The target is a glutaredoxin domain-containing protein from Bifidobacteriaceae: MENSPLIDVYGADWCGDCIRAKAALNKFNVAFTWHNIESEEGAEQKAIDISGQKHIPVVTFSDGSFMVEPTATQIKEKLEELGQINL

The starting binder was an antibody Fv with heavy and light variable domains: VH: QVQLQQSGPRLVRPSQTLSLTCAISGDSVDSEYVEWSWIRQSPSRGLEWLGRTFYRSKWRDDYAVSVKSRITVNPDTSRNQFTLQLNSVTPEDTALYYCARQYFDIDEEDGAFTYWGQGTLVTVSS VL: QSALTQPASVSGSPGQSITISCTGTSSDIGDRKYVSWYQQHPDKAPKVLLYEVSERASGVSSRFSGSKSGNTASLTISGLQAEDQADYHCSSELRDGKVVFGGGTKLTVL

The predicted pose of the binder on its target:
Amino acid sequence: MENSPLIDVYGADWCGDCIRAKAALNKFNVAFTWHNIESEEGAEQKAIDISGQKHIPVVTFSDGSFMVEPTATQIKEKLEELGQINL
Amino acid sequence: QVQLQQSGPRLVRPSQTLSLTCAISGDSVDSEYVEWSWIRQSPSRGLEWLGRTFYRSKWRDDYAVSVKSRITVNPDTSRNQFTLQLNSVTPEDTALYYCARQYFDIDEEDGAFTYWGQGTLVTVSS
Amino acid sequence: QSALTQPASVSGSPGQSITISCTGTSSDIGDRKYVSWYQQHPDKAPKVLLYEVSERASGVSSRFSGSKSGNTASLTISGLQAEDQADYHCSSELRDGKVVFGGGTKLTVL
Repeated sequence: MENSPLIDVYGADWCGDCIRAKAALNKFNVAFTWHNIESEEGAEQKAIDISGQKHIPVVTFSDGSFMVEPTATQIKEKLEELGQINL
Repeated sequence: QVQLQQSGPRLVRPSQTLSLTCAISGDSVDSEYVEWSWIRQSPSRGLEWLGRTFYRSKWRDDYAVSVKSRITVNPDTSRNQFTLQLNSVTPEDTALYYCARQYFDIDEEDGAFTYWGQGTLVTVSS
Repeated sequence: QSALTQPASVSGSPGQSITISCTGTSSDIGDRKYVSWYQQHPDKAPKVLLYEVSERASGVSSRFSGSKSGNTASLTISGLQAEDQADYHCSSELRDGKVVFGGGTKLTVL
């Protein structure tokens, strides 16, 4: 739908794993909403509530699942599973 | 093809500043999703990451705790290069110095140092 | 001194398999996904072999494989060849972005 991507990424601009997650999604032209836990009110707590951990990034997917500190490869495989990217 | 070409003096006296330059071709020093590091190697310490500079919305740097009080890594966009300055050197800073690039991309060797300069052996002595 | 511990030397004969270990703590190896391995021949810069623990870099032979169990990452070289005689280094990128290396391992091929 035009207003909200189905993928959310919670993290921080300095976080290398967060940079990797966003780069993977951008490379496949998969839309996502970026939630900066240092500037967006409530974003840090929401990320913790999702994963039960303080580690970032937290990436949520369209099927309601999530990953914590995923690699670019793990994100790609998940997107393929969801049919959001092709070969 | 990315290439890193190092330059700088090979002999530095104790208490002075070690300065090295890494010129970049095939990429831009301000490219997002890359980080530009200095790494040194000595027989007693092996490889030792010293620090990096990179662009993520703004210029950022990150330095190893062991040298953070003495080190500066600076980008230079006009010359497409980055530099190492290590102040107050002692003979323990004698090492082979490398510059290196990391690139964050699913189709690259993510997180690894895939491009290295040729190395500069710097001797710190009277 | 180095945050990661590697054996100082390892040896093997052509055709054999050898394994080089890289041991740290949970915070520098156990929990980390960005463990890399480098091969370095004399007078050359290091060349990446493996990244993300077990992924081979472009052009690297399938004879090189990597794994991690607990706080130890391992590089295995199968079908050992004379050209494999070199120094081998492991590294890890920590959660705060800093990078640590092992002390290095000299591999001798007999």

Numbering runs sequentially along each chain rather than by an antibody scheme. Binder residues are labeled heavy or light, and all others belong to the target.

The site centered on a target helix bearing Asp17, Ile19, Arg20, Ala23 and Lys27. It extended to the loop at Asp13 and Trp14, and to a loop and helix spanning Glu69 to Lys76. All structures were predicted, and all binding changes were computed from them rather than measured.

## Mutant 1: heavy R60W and F104V

Heavy R60W in CDR-H2 and F104V in CDR-H3 left predicted affinity about the same. The tryptophan kept the arginine's packing against target Asp13 and added Trp14, while the smaller valine still lay against Arg20. Either both changes were tolerated or their effects canceled. The starting sequence remained the working design.

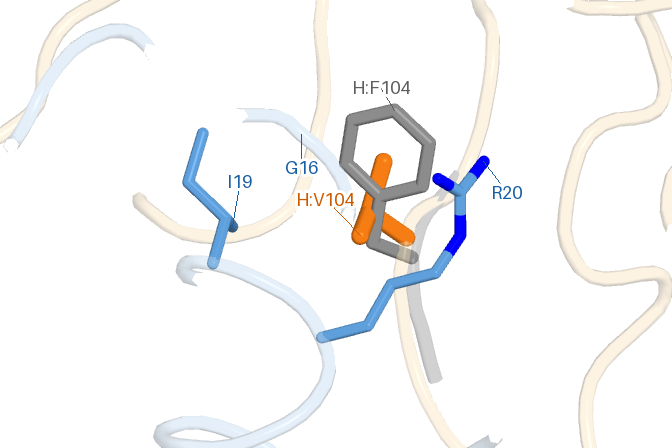
Heavy F104V is shown with target Gly16, Ile19 and Arg20, with the old side chain gray, the new one orange and the target residues blue. Throughout, dashed lines are the polar contacts of just the one model drawn; the text counts only contacts that most of the models share.

## Mutant 2: heavy R56K

With heavy R56K in CDR-H2, the binder ranked worse, and the mutation was dropped. The arginine had rested against target Ile19. Lysine preserves the charge but lacks the broad guanidinium group, which may have mattered for packing, although its placement was too uncertain to tell.

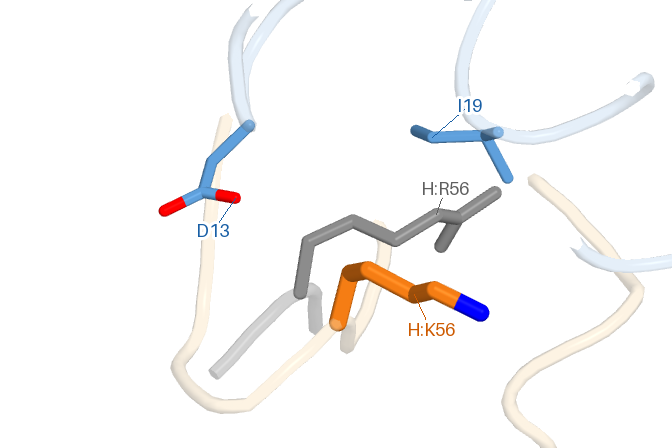
Heavy R56K is shown with target Asp13 and Ile19.

## Mutant 3: heavy D107W and light R32E

Heavy D107W in CDR-H3 and light R32E in CDR-L1 lowered predicted affinity and were set aside. The original residues had formed salt bridges with target Lys27 and Asp17, respectively. Neither replacement could be placed reliably, but tryptophan has no charge to offer Lys27, and glutamate might repel Asp17. Either could have caused the decline.

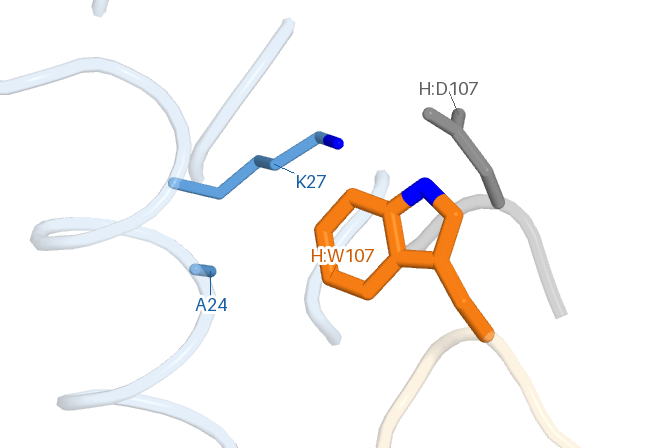
Heavy D107W is shown with target Ala24 and Lys27.

## Mutant 4: heavy R56Q and Y103Q

The mutant carrying heavy R56Q and Y103Q was predicted to bind more tightly and became the working design. Heavy Gln56 packed against target Ile19 as the arginine had, while heavy position 103, in CDR-H3, made no consistent contact before or after.

Elsewhere, heavy Tyr33 gained packing against target Lys22, and light Lys33 a hydrogen bond to Gln74, while CDR-H3 lost some packing against Lys27 and Arg20. These mixed shifts did not clearly explain the gain, and neither mutation could be credited alone.

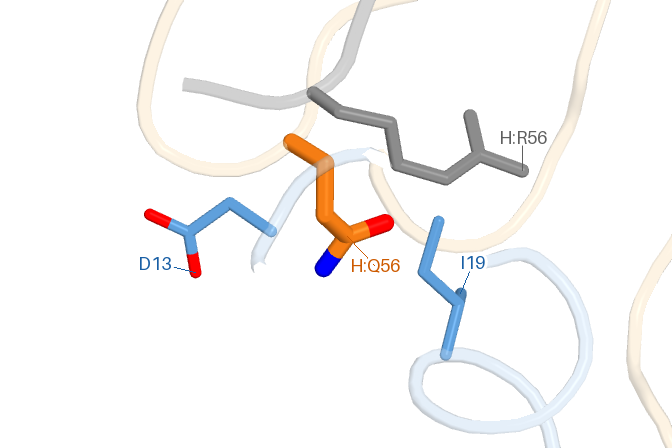
Heavy R56Q is shown with target Asp13 and Ile19.

## Mutant 5: heavy I106L and G111K

Heavy I106L and G111K, both in CDR-H3, ranked far worse and were discarded. The isoleucine had fitted against target Phe28, Ala72 and Lys76, and the glycine had just grazed Arg20. The new side chains had no dependable modeled position. Leucine's different branching may have fitted poorly, or lysine may have brought unwelcome bulk and positive charge near Arg20.

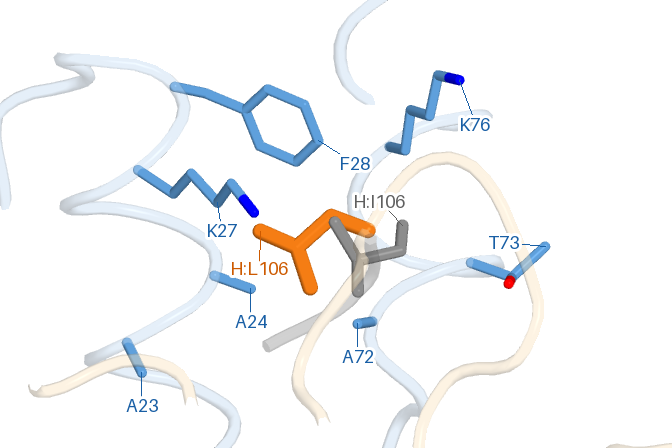
Heavy I106L is shown among target residues including Lys27, Phe28, Ala72 and Lys76.

## Mutant 6: heavy Y33L

When heavy Y33L was made in CDR-H1, predicted affinity fell sharply. Tyrosine had covered target Ile19, Lys22 and Ala23 and hydrogen-bonded to Asn26, whereas leucine reached only Ala23. Among other shifts, heavy Arg60 lost its salt bridge to Asp13. The ring and hydroxyl apparently spanned the helix as a shorter aliphatic side chain could not, and tyrosine was retained.

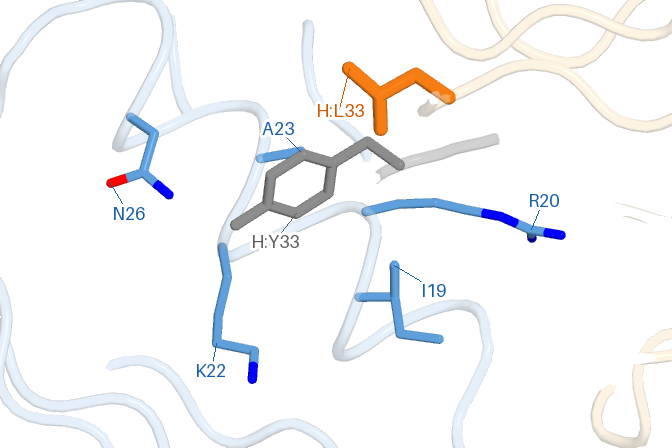
Heavy Y33L is shown with target Ile19, Arg20, Lys22, Ala23 and Asn26.

## Mutant 7: heavy Q102K and Q103S

With heavy Q102K and Q103S in CDR-H3, predicted affinity rose sharply, and both entered the working design. Heavy Gln102 had only brushed target Arg20, and neither new residue held a steady contact. Their neighbors, however, gained packing: heavy Phe104 against Gly16, heavy Asp110 against Arg20, and heavy Ile106 against Lys27 in place of Phe28 and Lys76. The pair may therefore have acted indirectly, by changing how the loop sat on the helix.

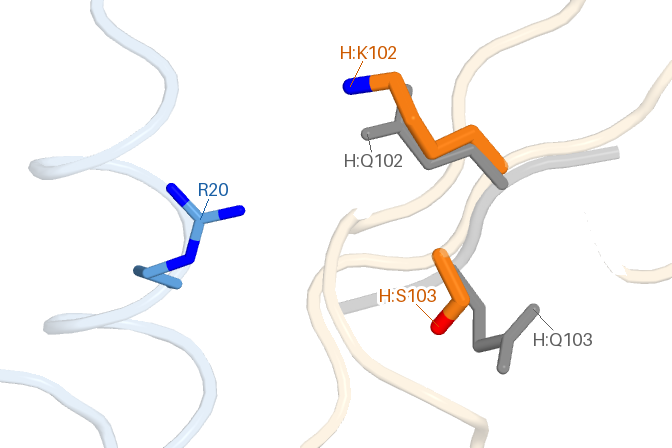
Heavy Q102K and Q103S are shown with target Arg20.

## Mutant 8: heavy R60K and G111Y

Combining heavy R60K and G111Y gave a mutant predicted to bind more weakly, so neither was kept. Lysine preserved the salt bridge to target Asp13, and tyrosine made only glancing contact with Arg20 and Ala72. Although light Asp96 gained packing against Trp14, heavy Asp110 lost its packing and salt bridge with Arg20, and heavy Tyr33 its hydrogen bond to Asn26. A bulky ring replacing glycine may have disturbed these contacts.

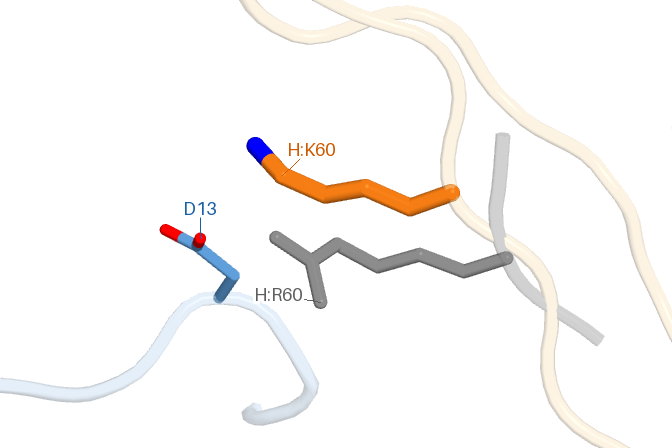
Heavy R60K is shown with target Asp13.

## Mutant 9: heavy D110E

Heavy D110E in CDR-H3 ranked worse, and aspartate stayed. Glutamate still lay against target Arg20 but no longer formed the salt bridge, and light Tyr34 lost its hydrogen bond to the same arginine. Since the charge was unchanged, the extra methylene probably upset the geometry around Arg20.

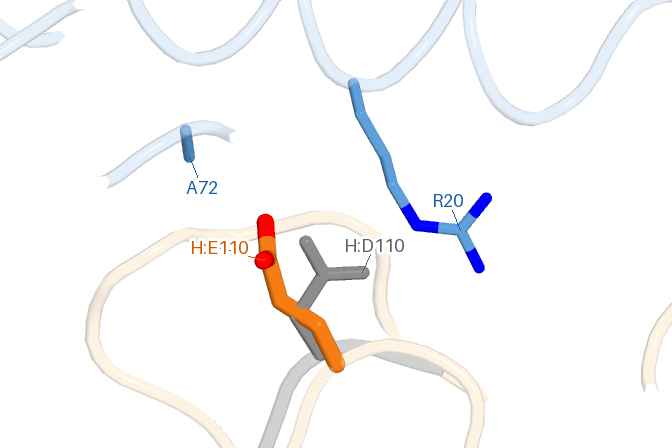
Heavy D110E is shown with target Arg20 and Ala72.

## Mutant 10: heavy R60Y and light K33D

Heavy R60Y with light K33D in CDR-L1 ranked about level with the working design and was not adopted. Tyrosine gave up the salt bridge to target Asp13 but packed against both Asp13 and Trp14, and heavy Phe54 also reached Trp14. Light Asp33 stayed against Thr71 but lacked the lysine's hydrogen bond to the Glu69 backbone. Added packing may have offset the lost polar contacts.

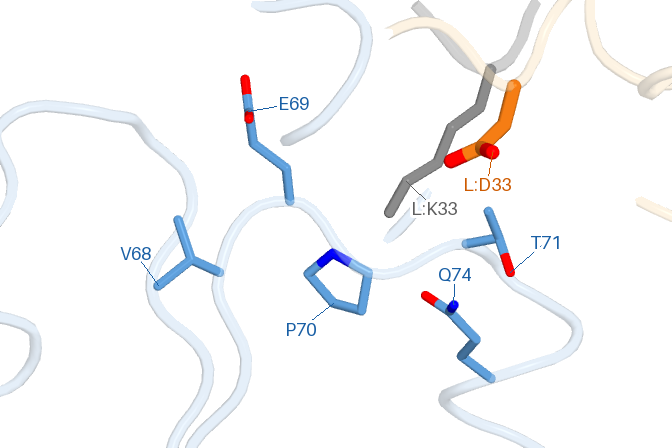
Light K33D is shown with target Val68, Glu69, Pro70, Thr71 and Gln74.

## Mutant 11: light G97S

Light G97S in CDR-L3 raised predicted affinity and joined the working design. Where glycine had made no lasting contact, serine hydrogen-bonded to the backbone of target Trp14 and Gly16. Heavy Phe54 also gained packing against Trp14. A small hydroxyl-bearing side chain probably suited this spot because it could reach the loop's backbone without crowding it.

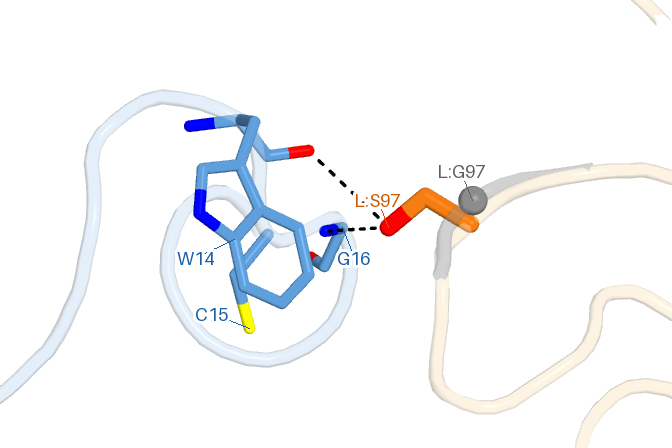
Light G97S is shown with target Trp14, Cys15 and Gly16.

## Mutant 12: light R32N and Y34W

After light R32N and Y34W in CDR-L1, predicted affinity fell steeply, and the pair was rejected. Asparagine removed a positive charge near target Arg20 but also forfeited the salt bridge to Asp17. Tryptophan packed against Arg20 and Thr71 and hydrogen-bonded to Asp17, whereas tyrosine had bonded to Arg20. The new contacts apparently could not replace the original polar pairings.

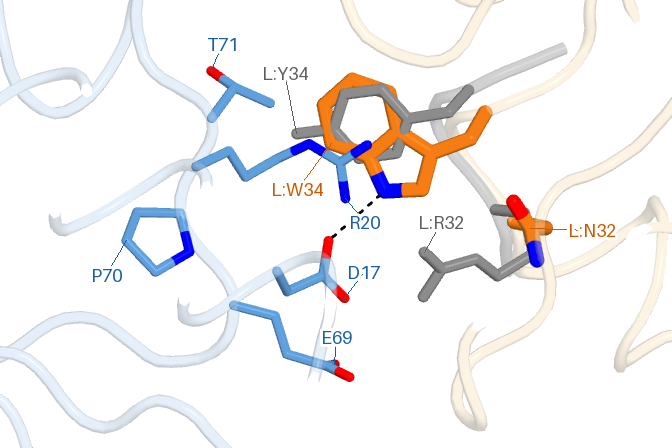
Light Y34W and R32N are shown with target Asp17, Arg20, Glu69, Pro70 and Thr71.

## Mutant 13: heavy F104Y and light R95F

Heavy F104Y together with light R95F in CDR-L3 ranked worse and was not carried forward. Tyrosine reproduced the phenylalanine's packing against target Gly16, Ile19 and Arg20. Light Arg95 had lain against His55 and formed a salt bridge with Glu69, but its replacement merely skimmed Trp14. That loss was the likelier cause, although it was not tested alone.

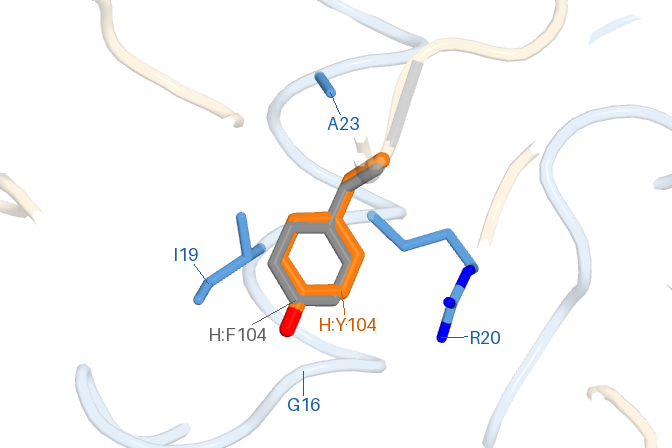
Heavy F104Y is shown with target Gly16, Ile19, Arg20 and Ala23.

## Mutant 14: heavy F104H

Heavy F104H left predicted affinity essentially unchanged, and the working design stood. Histidine maintained the packing against target Gly16, Ile19 and Arg20 and added a hydrogen bond to Arg20, while heavy Asp105 lost packing against Lys27. An extra hydrogen bond need not bring a net gain, since a polar group must shed water to form it.

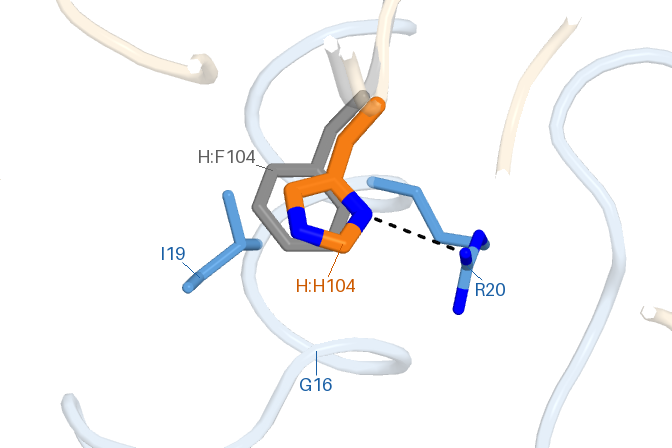
Heavy F104H is shown with target Gly16, Ile19 and Arg20.

## Mutant 15: heavy F104W and light Y34T

With heavy F104W and light Y34T, the Fv was predicted to bind more weakly, and both were dropped. Tryptophan kept the phenylalanine's contacts and hydrogen-bonded to the target Gly16 backbone. Threonine scarcely reached Arg20, which the tyrosine had held by packing and a hydrogen bond. Elsewhere, light Arg95 gained a hydrogen bond to His55, and heavy Phe54 lost contact with Trp14. Both mutants lacking light Tyr34 ranked worse, suggesting that it mattered, though each carried a second mutation.

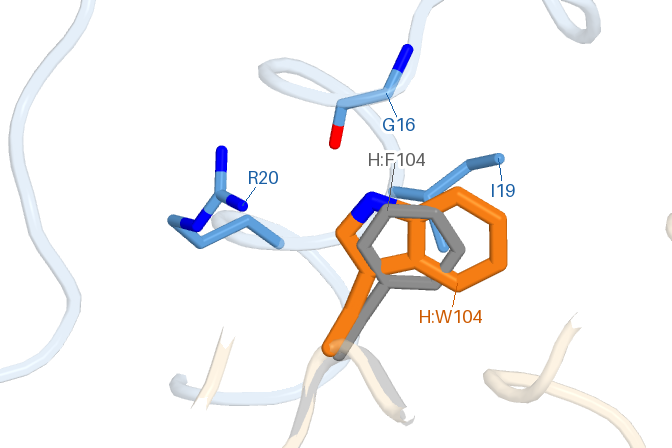
Heavy F104W is shown with target Gly16, Ile19 and Arg20.

## The final design and what the predictions favor

Mutant 11 was the best overall and ranked far better than the start, with a confidently predicted interface. It carried heavy R56Q, Q102K and Y103S (by way of glutamine), together with light G97S.

Final sequence: VH: QVQLQQSGPRLVRPSQTLSLTCAISGDSVDSEYVEWSWIRQSPSRGLEWLGRTFYQSKWRDDYAVSVKSRITVNPDTSRNQFTLQLNSVTPEDTALYYCARKSFDIDEEDGAFTYWGQGTLVTVSS VL: QSALTQPASVSGSPGQSITISCTGTSSDIGDRKYVSWYQQHPDKAPKVLLYEVSERASGVSSRFSGSKSGNTASLTISGLQAEDQADYHCSSELRDSKVVFGGGTKLTVL

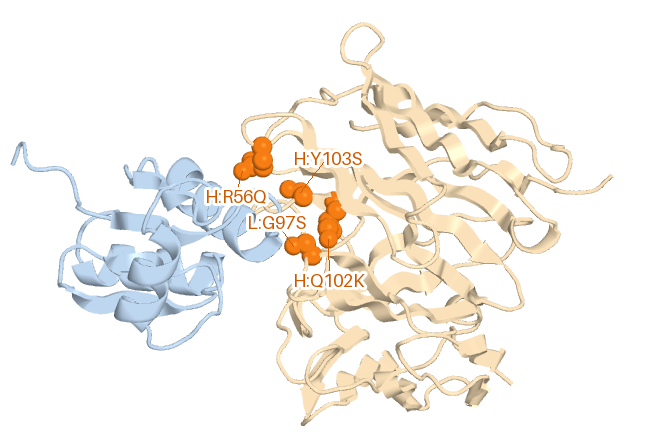
The final complex is shown with the target pale blue, the binder pale orange and the side chains that differ from the start as orange spheres.

The predictions favor tyrosine at heavy 33 to span the target helix, aspartate at heavy 110 to pair with Arg20, and serine at light 97 to bond to the backbone of Trp14 and Gly16. Single mutations support each choice.

Paired mutations give less direct support to tyrosine at light 34 against Arg20, isoleucine at heavy 106 against Lys27 and Ala72, and complementary charges: heavy Asp107 for Lys27, light Arg32 for Asp17, and light Arg95 for Glu69. They also favor heavy Gln56 beside Ile19, and heavy Lys102 with heavy Ser103, which may shape CDR-H3. Heavy positions 60 and 104 appear more permissive, provided their packing survives.

The predictions argue against lysine at heavy 56, large side chains at heavy 111, and removal of either contacting tyrosine or those complementary charges. Around Arg20, even a replacement of the same charge can lower predicted affinity if its length does not fit.